# Mutations in a Nanobody Against a DUF6894 Domain Protein

## The site and the starting design

The most distinctive residue of this site is a tryptophan at the end of a target helix, in a surface dotted with acidic side chains. The target is a DUF6894 domain-containing protein from Microvirga, and the binder is a nanobody.

Target sequence: MRCFFYLVNDQETILDDTGVEVADLETATVQARKAIAELRQDDEDALENWSGWRLDIVCPEGSLLHSLNLVATLH

Starting nanobody: QVQLQESGGGLVQPGGSLRLSCAASGLTSRILRRGWFRQAPGKEREFVAMIRLLPIITDYADSVKGRFTISRDNGKNTVYLQMDSLKPEDTAVYYCAASLTISGYGYRESDYGSWGQGTQVTVSS

Folding the sequences together gives this model.
């Protein structure tokens, strides 16, 4: 399946208009969590730069499949 | 704004190796894609390699696949192009590029908003 990875906050959206071919949503979610973990590790200013941002996994029809915060801790 | 500086170019014999570096400064935390392009004398600038984030994806021009490797450091400020098994046809000025977006496939110059000044790579006996 093809999934799109959008970066979104209250003010703007950065679109992924090419997408990534993945076997299923679980695989797409694992890749997204890994990418976010690498961002947190590599960017010392991540809280300032990416606070309030999320990574949305979107289907080709435009439906939101899953959403992950870039730097906020979830409970 | 993003500023880019290439380094590591030079003269090398066929079959040799070089590692190009591209250091970024300015708004580096917002860079989502880095690319390498090259321009041989009398030719148009062509795509060589790219790396994007979120998720991490690399891709290469067919002419360099298996010989060149793009990578980045953990600090995100520098990307590298490891060039192995160099051939005379790899002779060109190599440019690094950066984008604050992941729109487009990353193969075209118009997919990138920031460019370095270039570094010369010459493969000759």
């Amino acid at each position: 399946m093809r999934c799109f990875f959008y970066l979104v906050n209250d003010q703007e959206t950065i679109l992924d208009d090419t997408g990534v071919e993945v076997a299923d949503l679980e695989t797409a979610t694992v890749q997204a969590r890994k990418a976010i973990a690498e961002l947190r590790q590599d960017d010392e200013d991540a809280l300032e730069n990416w606070s309030g941002w999320r990574l949305d996994i979107v289907c080709p029809e435009g439906s939101l499949l899953h959403s992950l915060n870039l730097v906020a801790t979830l409970h | 704004q993003v500023q880019l500086q290439e380094s590591g170019g030079g003269l090398v014999q066929p079959g040799g190796s070089l590692r190009l570096s591209c250091a970024a400064s300015g708004l580096t935390s917002r860079i989502l894609r880095r690319g390498w392009f090259r321009q041989a004398p009398g030719k148009e600038r062509e795509f060589v390699a790219m790396i994007r984030l979120l998720p991490i994806i690399t891709d290469y021009a067919d002419s360099v696949k298996g010989r060149f490797t793009i990578s980045r450091d953990n600090g995100k400020n520098t990307v590298y192009l490891q060039m192995d098994s160099l051939k005379p046809e790899d002779t060109a000025v190599y440019y690094c590029a950066a984008s604050l977006t992941i729109s487009g496939y990353g193969y075209r110059e118009s997919d990138y908003g920031s460019w370095g000044q270039g570094t010369q790579v010459t493969v000759s006996s």

Residues are numbered sequentially along each chain, not by an antibody scheme. Structures and binding outcomes alike were computed, never measured, so whether any of these designs really binds is unknown.

The tryptophan is target W50. In the starting model, binder residues S29, R30 and L32 in CDR1 gathered around it. Three binder arginines faced target acids: R30 paired with E12, R52 in CDR2 with D16, and framework R72 with D42. Further along CDR2, L54 lay against target L7 and A35, P55 against F5 and V20, I56 against E38, and I57 against V20. In CDR3, I102 rested on D16, G104 made a backbone hydrogen bond to D17, and Y105 touched T18.

Each trial below applied its mutations to the parent, meaning the best design so far.

## Trial 1: R to L at position 52, S to G at position 103

Trial 1 combined R to L at position 52 in CDR2 with S to G at position 103 in CDR3. Predicted affinity fell, and the parent was kept. R52 had formed a salt bridge with target D16, while S103 had only grazed L15 and D17. The variant's modelled pose was too uncertain to read new contacts from. Leucine carries no charge to pair with D16, which may account for the drop, though the two mutations were not separated.

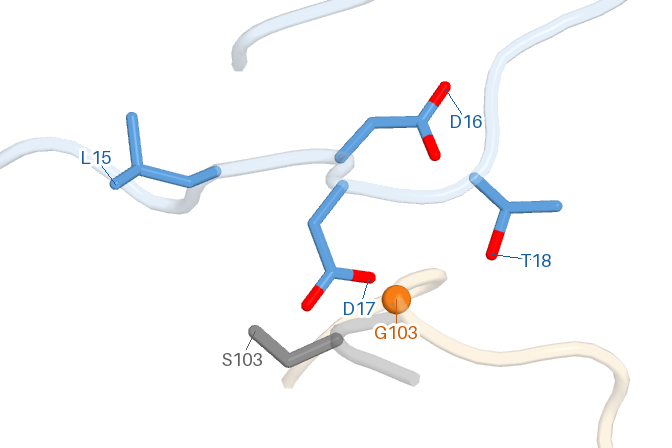
S to G at position 103, with the old side chain in gray, the new residue in orange and target residues L15, D16, D17 and T18 in blue. Dashes in these pictures mark polar contacts in a single prediction; a bond that most other predictions lack is treated as absent in the text.

## Trial 2: L to Y at position 54, I to L at position 102

Trial 2 paired L to Y at position 54 in CDR2 with I to L at position 102 in CDR3. Predicted affinity rose, and both mutations passed into the parent. L54 had touched target L7 and A35; Y54 kept A35 and reached E38 and L39 instead of L7. L102 stayed against D16 and gained a backbone-to-backbone hydrogen bond with D17. S29 lost its hydrogen bonds to N49 and W50. Tyrosine, both aromatic and polar, plausibly suits this mixed patch better than leucine, but the pair shares the credit.

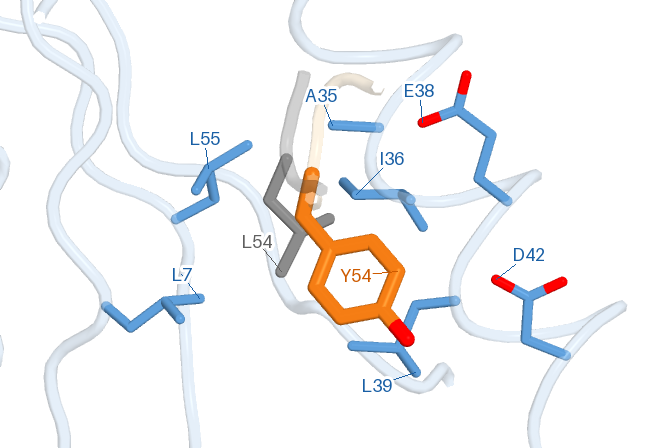
L to Y at position 54, shown with target residues L7, A35, I36, E38, L39, D42 and L55.

## Trial 3: S to H at position 29, I to A at position 57

In trial 3, S became H at position 29 in CDR1 and I became A at position 57 in CDR2. Predicted affinity rose again, and the parent took on both mutations. S29 had rested on target N49 alone; H29 covered N49 and W50. A57, though smaller, still touched V20. Nearby, the R52 side chain gained a hydrogen bond to the backbone of G19 and contact with V20, while I56 lost a backbone hydrogen bond to E38. The aromatic ring of histidine beside W50 is a reasonable explanation, but not an isolated one.

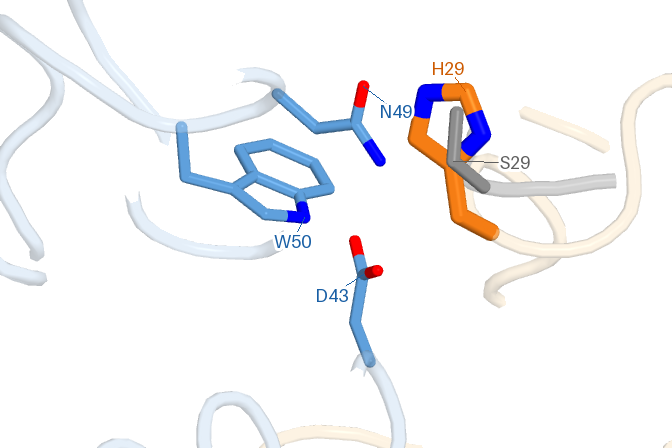
S to H at position 29, shown with target residues D43, N49 and W50.

## Trial 4: Y to Q at position 54, P to K at position 55

Trial 4 changed two CDR2 neighbors, Y to Q at position 54 and P to K at position 55. Predicted affinity fell sharply, leaving the parent in place. Y54 had lain against target A35, E38, L39 and D42, with a hydrogen bond to D42. Q54 kept that bond but lost A35. P55 had covered F5, V20, Q31 and A35; K55 left all four for a salt bridge with E38. The new charge pair probably did not repay the lost nonpolar contact.

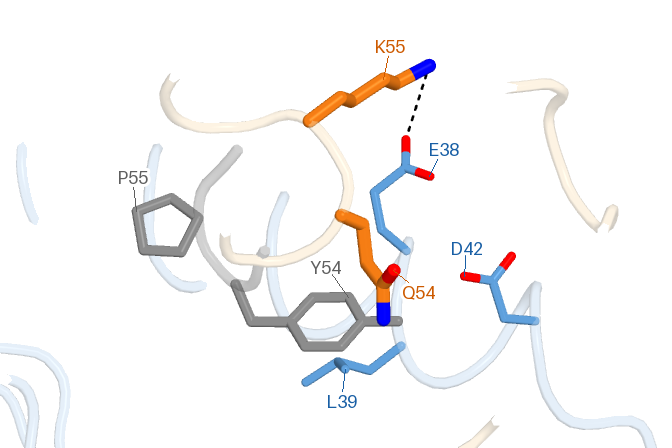
Y to Q at position 54 and P to K at position 55, with the old binder laid onto the new pose, near target residues E38, L39 and D42.

## Trial 5: Y to F at position 54, A to I at position 57

Trial 5 introduced Y to F at position 54 and A to I at position 57, both in CDR2. Predicted affinity dropped steeply, so neither mutation was kept. F54 lost E38 and D42 on the target and settled among L7, A35, L39 and L55. I57 touched V20 just as A57 had, but R52 lost its contacts with G19 and V20. Phenylalanine lacks the hydroxyl of tyrosine and cannot replace the hydrogen bond to D42, a likely part of the loss.

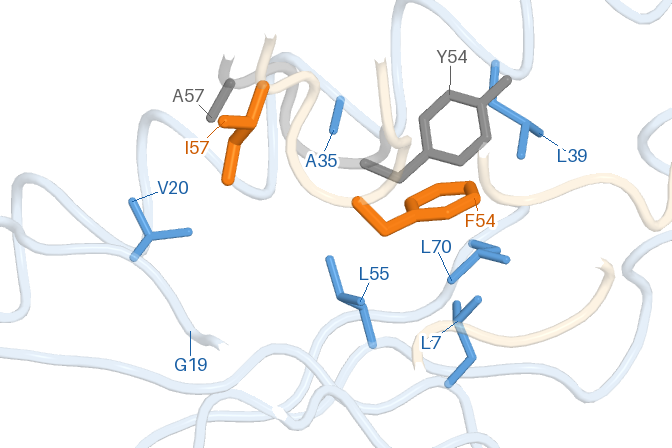
Y to F at position 54 and A to I at position 57, shown with target residues L7, G19, V20, A35, L39, L55 and L70.

## Trial 6: R to H at position 33, Y to M at position 54

Trial 6 joined R to H at position 33 in CDR1 with Y to M at position 54 in CDR2. The result was a large fall in predicted affinity, and the parent stood. R33 had hydrogen bonded to target T18; H33 made no lasting contact. M54 gave up E38, L39 and D42 for F5, L7, A35 and L55. R52 also lost its salt bridge with D16, and R72 gained one with E38. The loss of polar and charged pairing is a plausible cause, with neither mutation isolated.

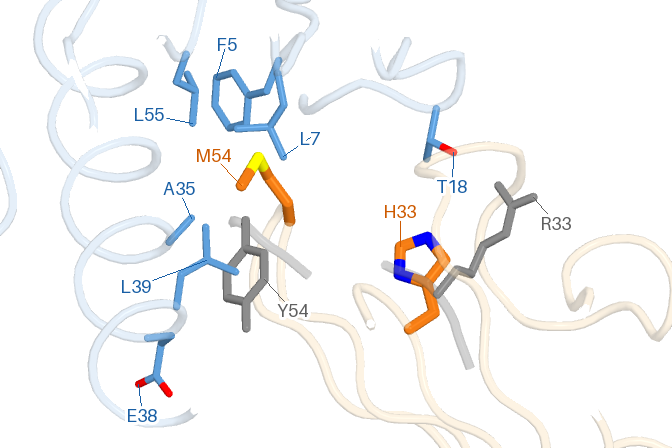
Y to M at position 54 and R to H at position 33, shown with target residues F5, L7, T18, A35, E38, L39 and L55.

## Trial 7: R to Y at position 52, L to S at position 102

Trial 7 replaced R with Y at position 52 in CDR2 and L with S at position 102 in CDR3. Predicted affinity fell sharply and the parent was unchanged. R52 had paired with target D16, hydrogen bonded to the G19 backbone and touched V20. L102 had covered D16 and shared a backbone hydrogen bond with D17. The model gave no dependable placement for the variant, so its contacts stay unknown. Tyrosine lacks the positive charge that D16 had faced, one likely factor.

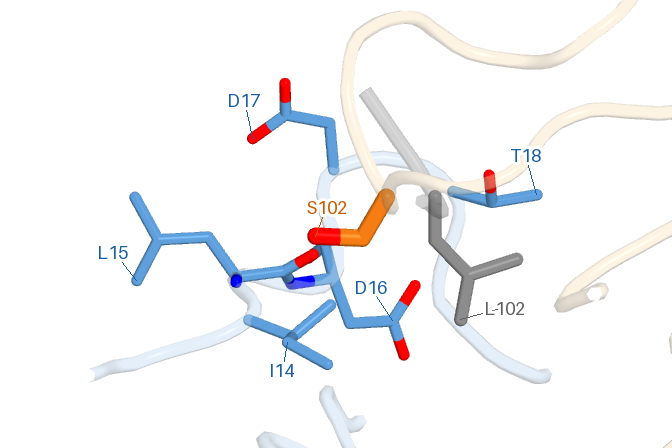
L to S at position 102, with the variant laid onto the earlier design's pose, near target residues I14, L15, D16, D17 and T18.

## Trial 8: R to T at position 52, T to R at position 101

Trial 8 put T in place of R at position 52 in CDR2 and R in place of T at position 101 in CDR3. Again predicted affinity fell by a large margin, and the parent remained. The R52 contacts with target D16, G19 and V20 were at stake, whereas T101 had only brushed I14. No trustworthy pose emerged for the variant. Threonine is short and uncharged, so it could not rebuild the salt bridge; whether R101 added to the harm is unclear.

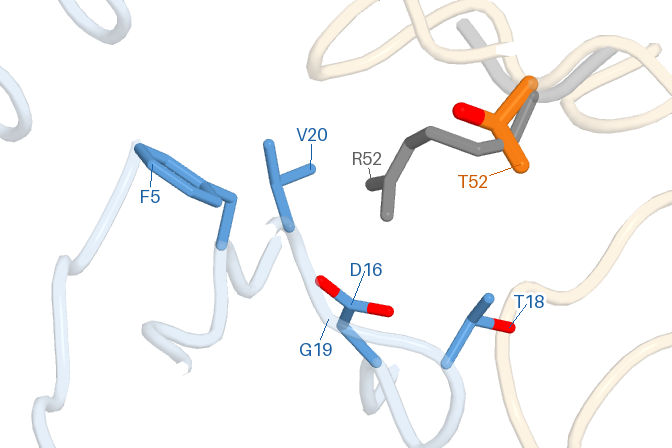
R to T at position 52, with the variant laid onto the earlier design's pose, near target residues F5, D16, T18, G19 and V20.

## Trial 9: Y to W at position 54, I to M at position 56

Trial 9 made Y to W at position 54 and I to M at position 56, both in CDR2. Predicted affinity fell sharply; the parent was retained. W54 touched more of the target's nonpolar residues, namely L7, A35, I36, L39, L55 and L70, but lost E38 and D42. M56 no longer held I56's contact with E38, and R52 lost G19 and V20. Tryptophan is larger and lacks tyrosine's hydroxyl, so added greasy contact may not have offset the lost polar pairing.

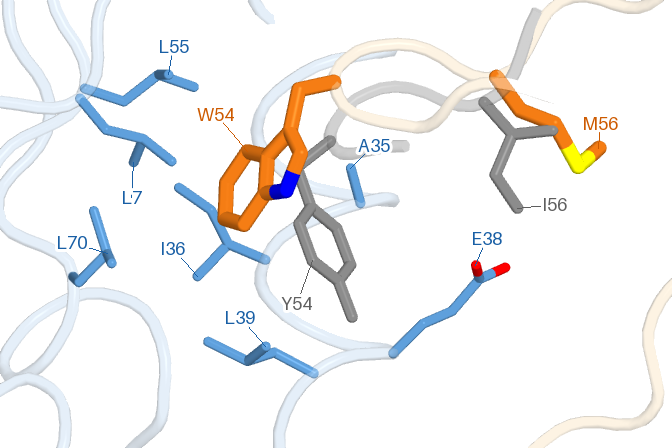
Y to W at position 54 and I to M at position 56, shown with target residues L7, A35, I36, E38, L39, L55 and L70.

## Trial 10: Y to F at position 54, G to Y at position 104

Trial 10 coupled Y to F at position 54 in CDR2 with G to Y at position 104 in CDR3. Predicted affinity declined steeply, and the parent carried on. Y54 still offered its hydrogen bond to target D42, and the backbone of G104 bonded to D17 and T18. The variant's pose was not reliable enough to show what replaced them. A bulky tyrosine where glycine had sat close to the target may have been hard to fit, but F54 was present too.

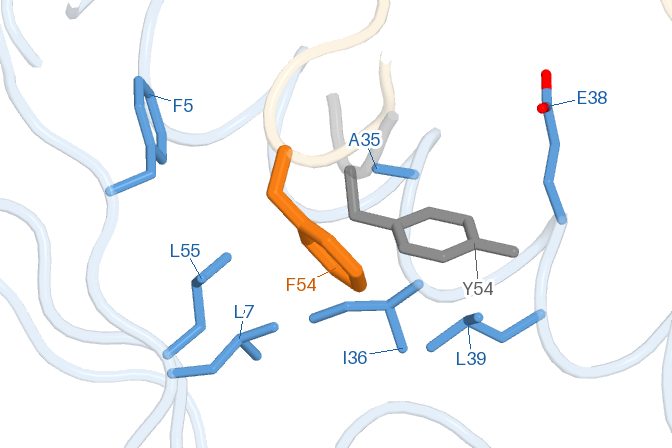
Y to F at position 54, shown with target residues F5, L7, A35, I36, E38, L39 and L55.

## Trial 11: Y to L at position 54, L to W at position 102

Trial 11 set L at position 54 in CDR2 and W at position 102 in CDR3. Predicted affinity fell sharply, so the parent held. L54 touched target L7, A35 and L39 but lost E38 and D42. W102 kept D16 and the backbone bond with D17 while spreading over F5, Y6, L7 and I14. Broader contact thus came with a worse prediction. The lost hydrogen bond to D42, which leucine cannot make, is one plausible reason.

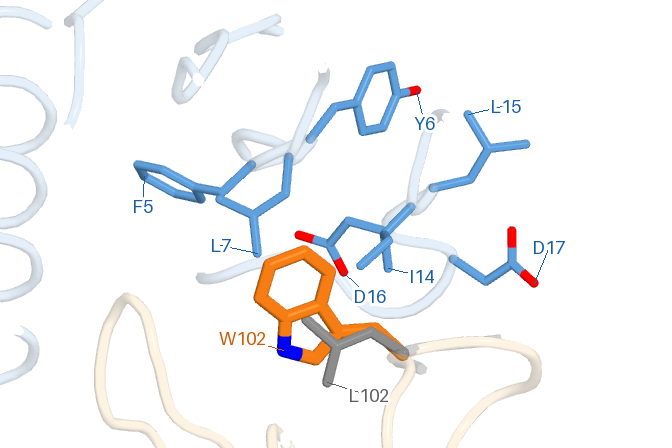
L to W at position 102, shown with target residues F5, Y6, L7, I14, L15, D16 and D17.

## Trial 12: P to L at position 55, Y to H at position 105

Trial 12 brought P to L at position 55 in CDR2 together with Y to H at position 105 in CDR3. Predicted affinity fell sharply, and the parent was kept. The mutated positions do not show why: L55 touched the same target residues as P55, namely F5, V20, Q31 and A35, and H105 gained a hydrogen bond to T18. The visible loss was at R52, which let go of G19 and V20. Proline is more rigid than leucine, so a change in loop shape is possible.

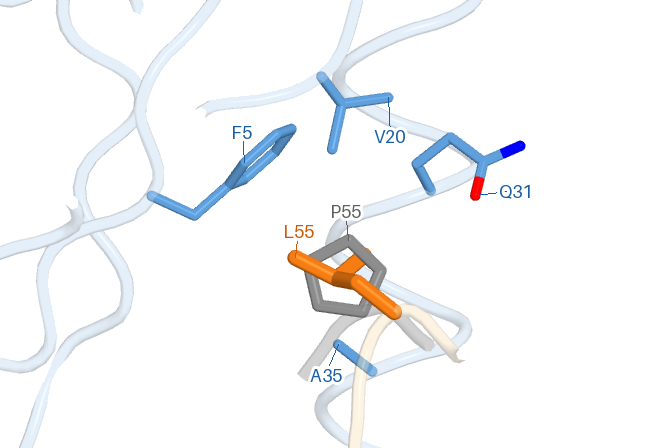
P to L at position 55, shown with target residues F5, V20, Q31 and A35.

## Trial 13: T to S at position 28, T to G at position 101

Trial 13 combined T to S at position 28 in CDR1 with T to G at position 101 in CDR3. Predicted affinity rose, and both mutations joined the parent. Neither S28 nor T28 had a lasting target contact, and G101 grazed I14 as lightly as T101 had. Around them, R30 moved from W50 to I14, M50 gained T18, and L32 lost L7. These small exchanges do not explain the gain.

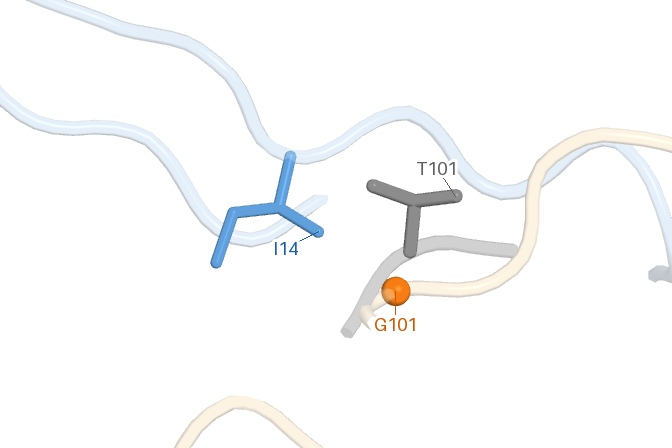
T to G at position 101, shown with target residue I14.

## Trial 14: I to D at position 56, S to R at position 103

Trial 14 placed D at position 56 in CDR2 and R at position 103 in CDR3. Predicted affinity was essentially unchanged, and the parent was not replaced. I56 had rested on target E38; D56 set a like charge near it. R103 only skimmed L15 and D17, as S103 had. R30 lost I14 and M50 lost T18. Like charges should repel, so the contacts do not explain the absence of a penalty.

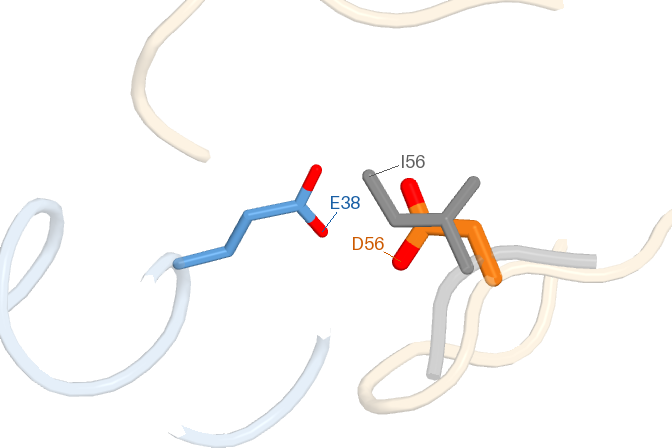
I to D at position 56, shown with target residue E38.

## Trial 15: I to D at position 56, R to S at position 108

Trial 15 repeated I to D at position 56 and added R to S at position 108 in CDR3. Predicted affinity held steady, and the parent stayed. D56 again sat near target E38 with the same negative charge, and M50 again lost T18. Position 108 had no lasting contact before or after. With two different partners giving the same result, position 56 appears tolerant, though D was never tried alone.

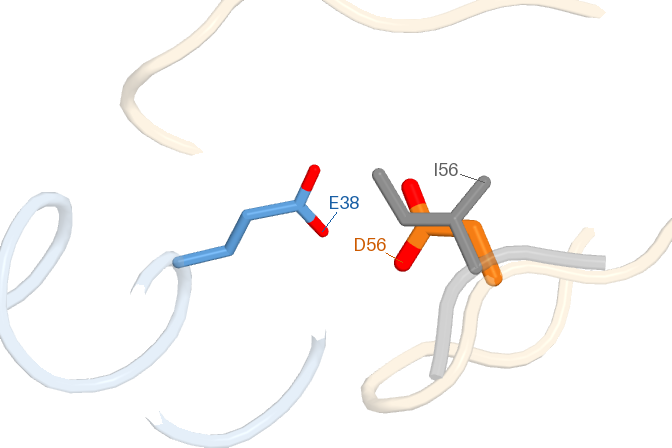
I to D at position 56, in the variant that also carries S at position 108, shown with target residue E38.

## Trial 16: Y to H at position 54, G to K at position 104

Trial 16 exchanged Y for H at position 54 in CDR2 and G for K at position 104 in CDR3. Predicted affinity fell sharply, and the parent was retained. Y54 had covered target E38, L39 and D42 and hydrogen bonded to D42; G104 had made its backbone bonds to D17 and T18. The variant could not be placed with confidence. Lysine's charge might seem suited to nearby acids, but its bulk at a glycine position may have outweighed that.

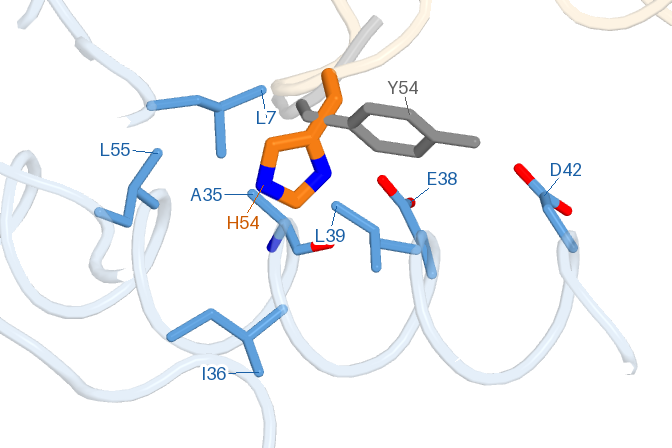
Y to H at position 54, with the variant laid onto the earlier design's pose, near target residues L7, A35, I36, E38, L39, D42 and L55.

## Trial 17: R to W at position 30, R to G at position 52

Trial 17 removed two arginines, with R to W at position 30 in CDR1 and R to G at position 52 in CDR2. Predicted affinity dropped by a large margin, leaving the parent as it was. R30 had paired with target E12 and touched I14, while R52 had held D16, G19 and V20. The variant's pose was uncertain. Neither tryptophan nor glycine can form a salt bridge, so the loss of both charges is a reasonable explanation.

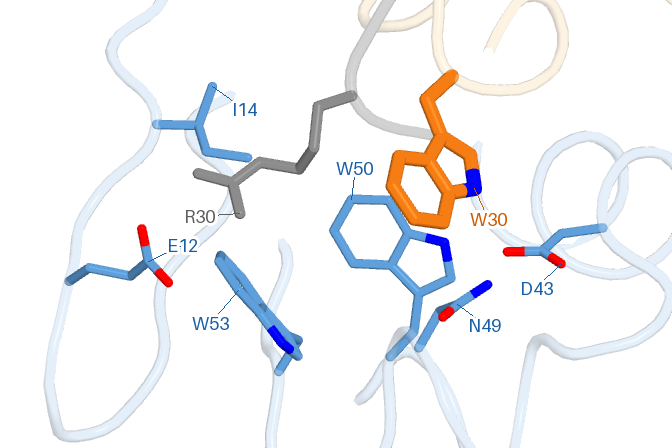
R to W at position 30, with the variant laid onto the earlier design's pose, near target residues E12, I14, D43, N49, W50 and W53.

## Trial 18: S to D at position 103, G to T at position 104

Trial 18 altered adjacent CDR3 residues, S to D at position 103 and G to T at position 104. Predicted affinity fell, though less steeply than in trial 17, and the parent was kept. D103 grazed target L15 and D17 as S103 had. T104 lost the backbone hydrogen bonds to D17 and T18 and barely met T18. R52 gained a hydrogen bond to T18, while R33 lost its own. The missing backbone bonds offer a likely reason, but an added acid near D17 cannot be ruled out.

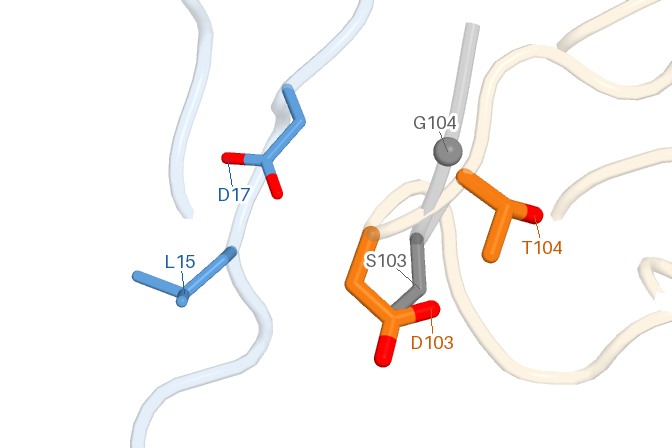
G to T at position 104 and S to D at position 103, shown with target residues L15 and D17.

## The overall best design

The best design was the parent set in trial 13. It carries S28, H29, Y54, A57, G101 and L102, and its predicted affinity is far above that of the starting design.

Final nanobody: QVQLQESGGGLVQPGGSLRLSCAASGLSHRILRRGWFRQAPGKEREFVAMIRLYPIATDYADSVKGRFTISRDNGKNTVYLQMDSLKPEDTAVYYCAASLGLSGYGYRESDYGSWGQGTQVTVSS

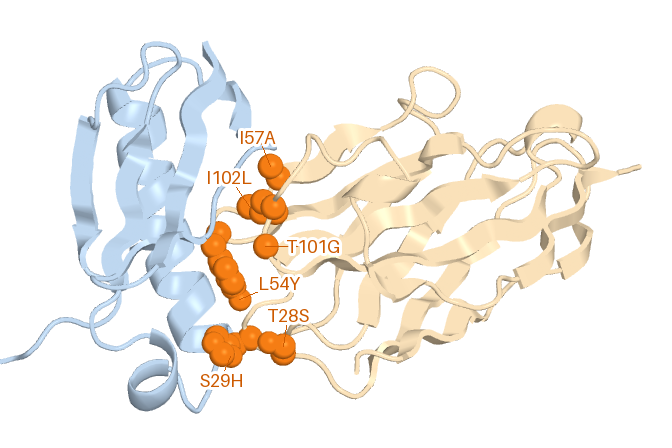
The whole final complex, with the target in pale blue, the binder in pale orange and the side chains that differ from the start as orange spheres.

## What this target wants from a binder

The predictions favor a binder that answers the target's acids with well-placed arginines. Position 52 is the clearest case: L, Y, T and G all came with lower predicted affinity, and none can pair with D16 as arginine does. R30, facing E12, and R33, facing T18, also look worth keeping, though each was tested once and alongside another mutation.

Position 54 favors tyrosine, which combines an aromatic ring with a hydrogen bond to D42. Replacing it with Q, F, M, W, L or H always accompanied a sharp predicted fall. Q kept the bond without the ring, and F kept the ring without the bond, which suggests that both matter. Every one of these variants had a second mutation, so the size of the tyrosine effect remains uncertain.

Proline is favored at position 55, against F5, V20, Q31 and A35, since K and L both came with sharp falls. At position 102, leucine over D16 fared better than S or W, again in mixed pairs. Position 104 favors glycine, whose backbone bonds to D17 and T18: Y, K and T all appeared in weaker predictions. Histidine at position 29, beside N49 and W50, and alanine at position 57, against V20, arrived together in a rise and cannot be ranked separately.

Position 56 seems more forgiving, since D twice left the prediction unchanged. What the predictions advise against is removing the charge at position 52, trading Y54 for a purely greasy side chain, and adding a side chain at position 104. They also warn against counting contacts as progress: W at positions 54 and 102 touched more nonpolar residues, yet both variants were predicted to bind less well.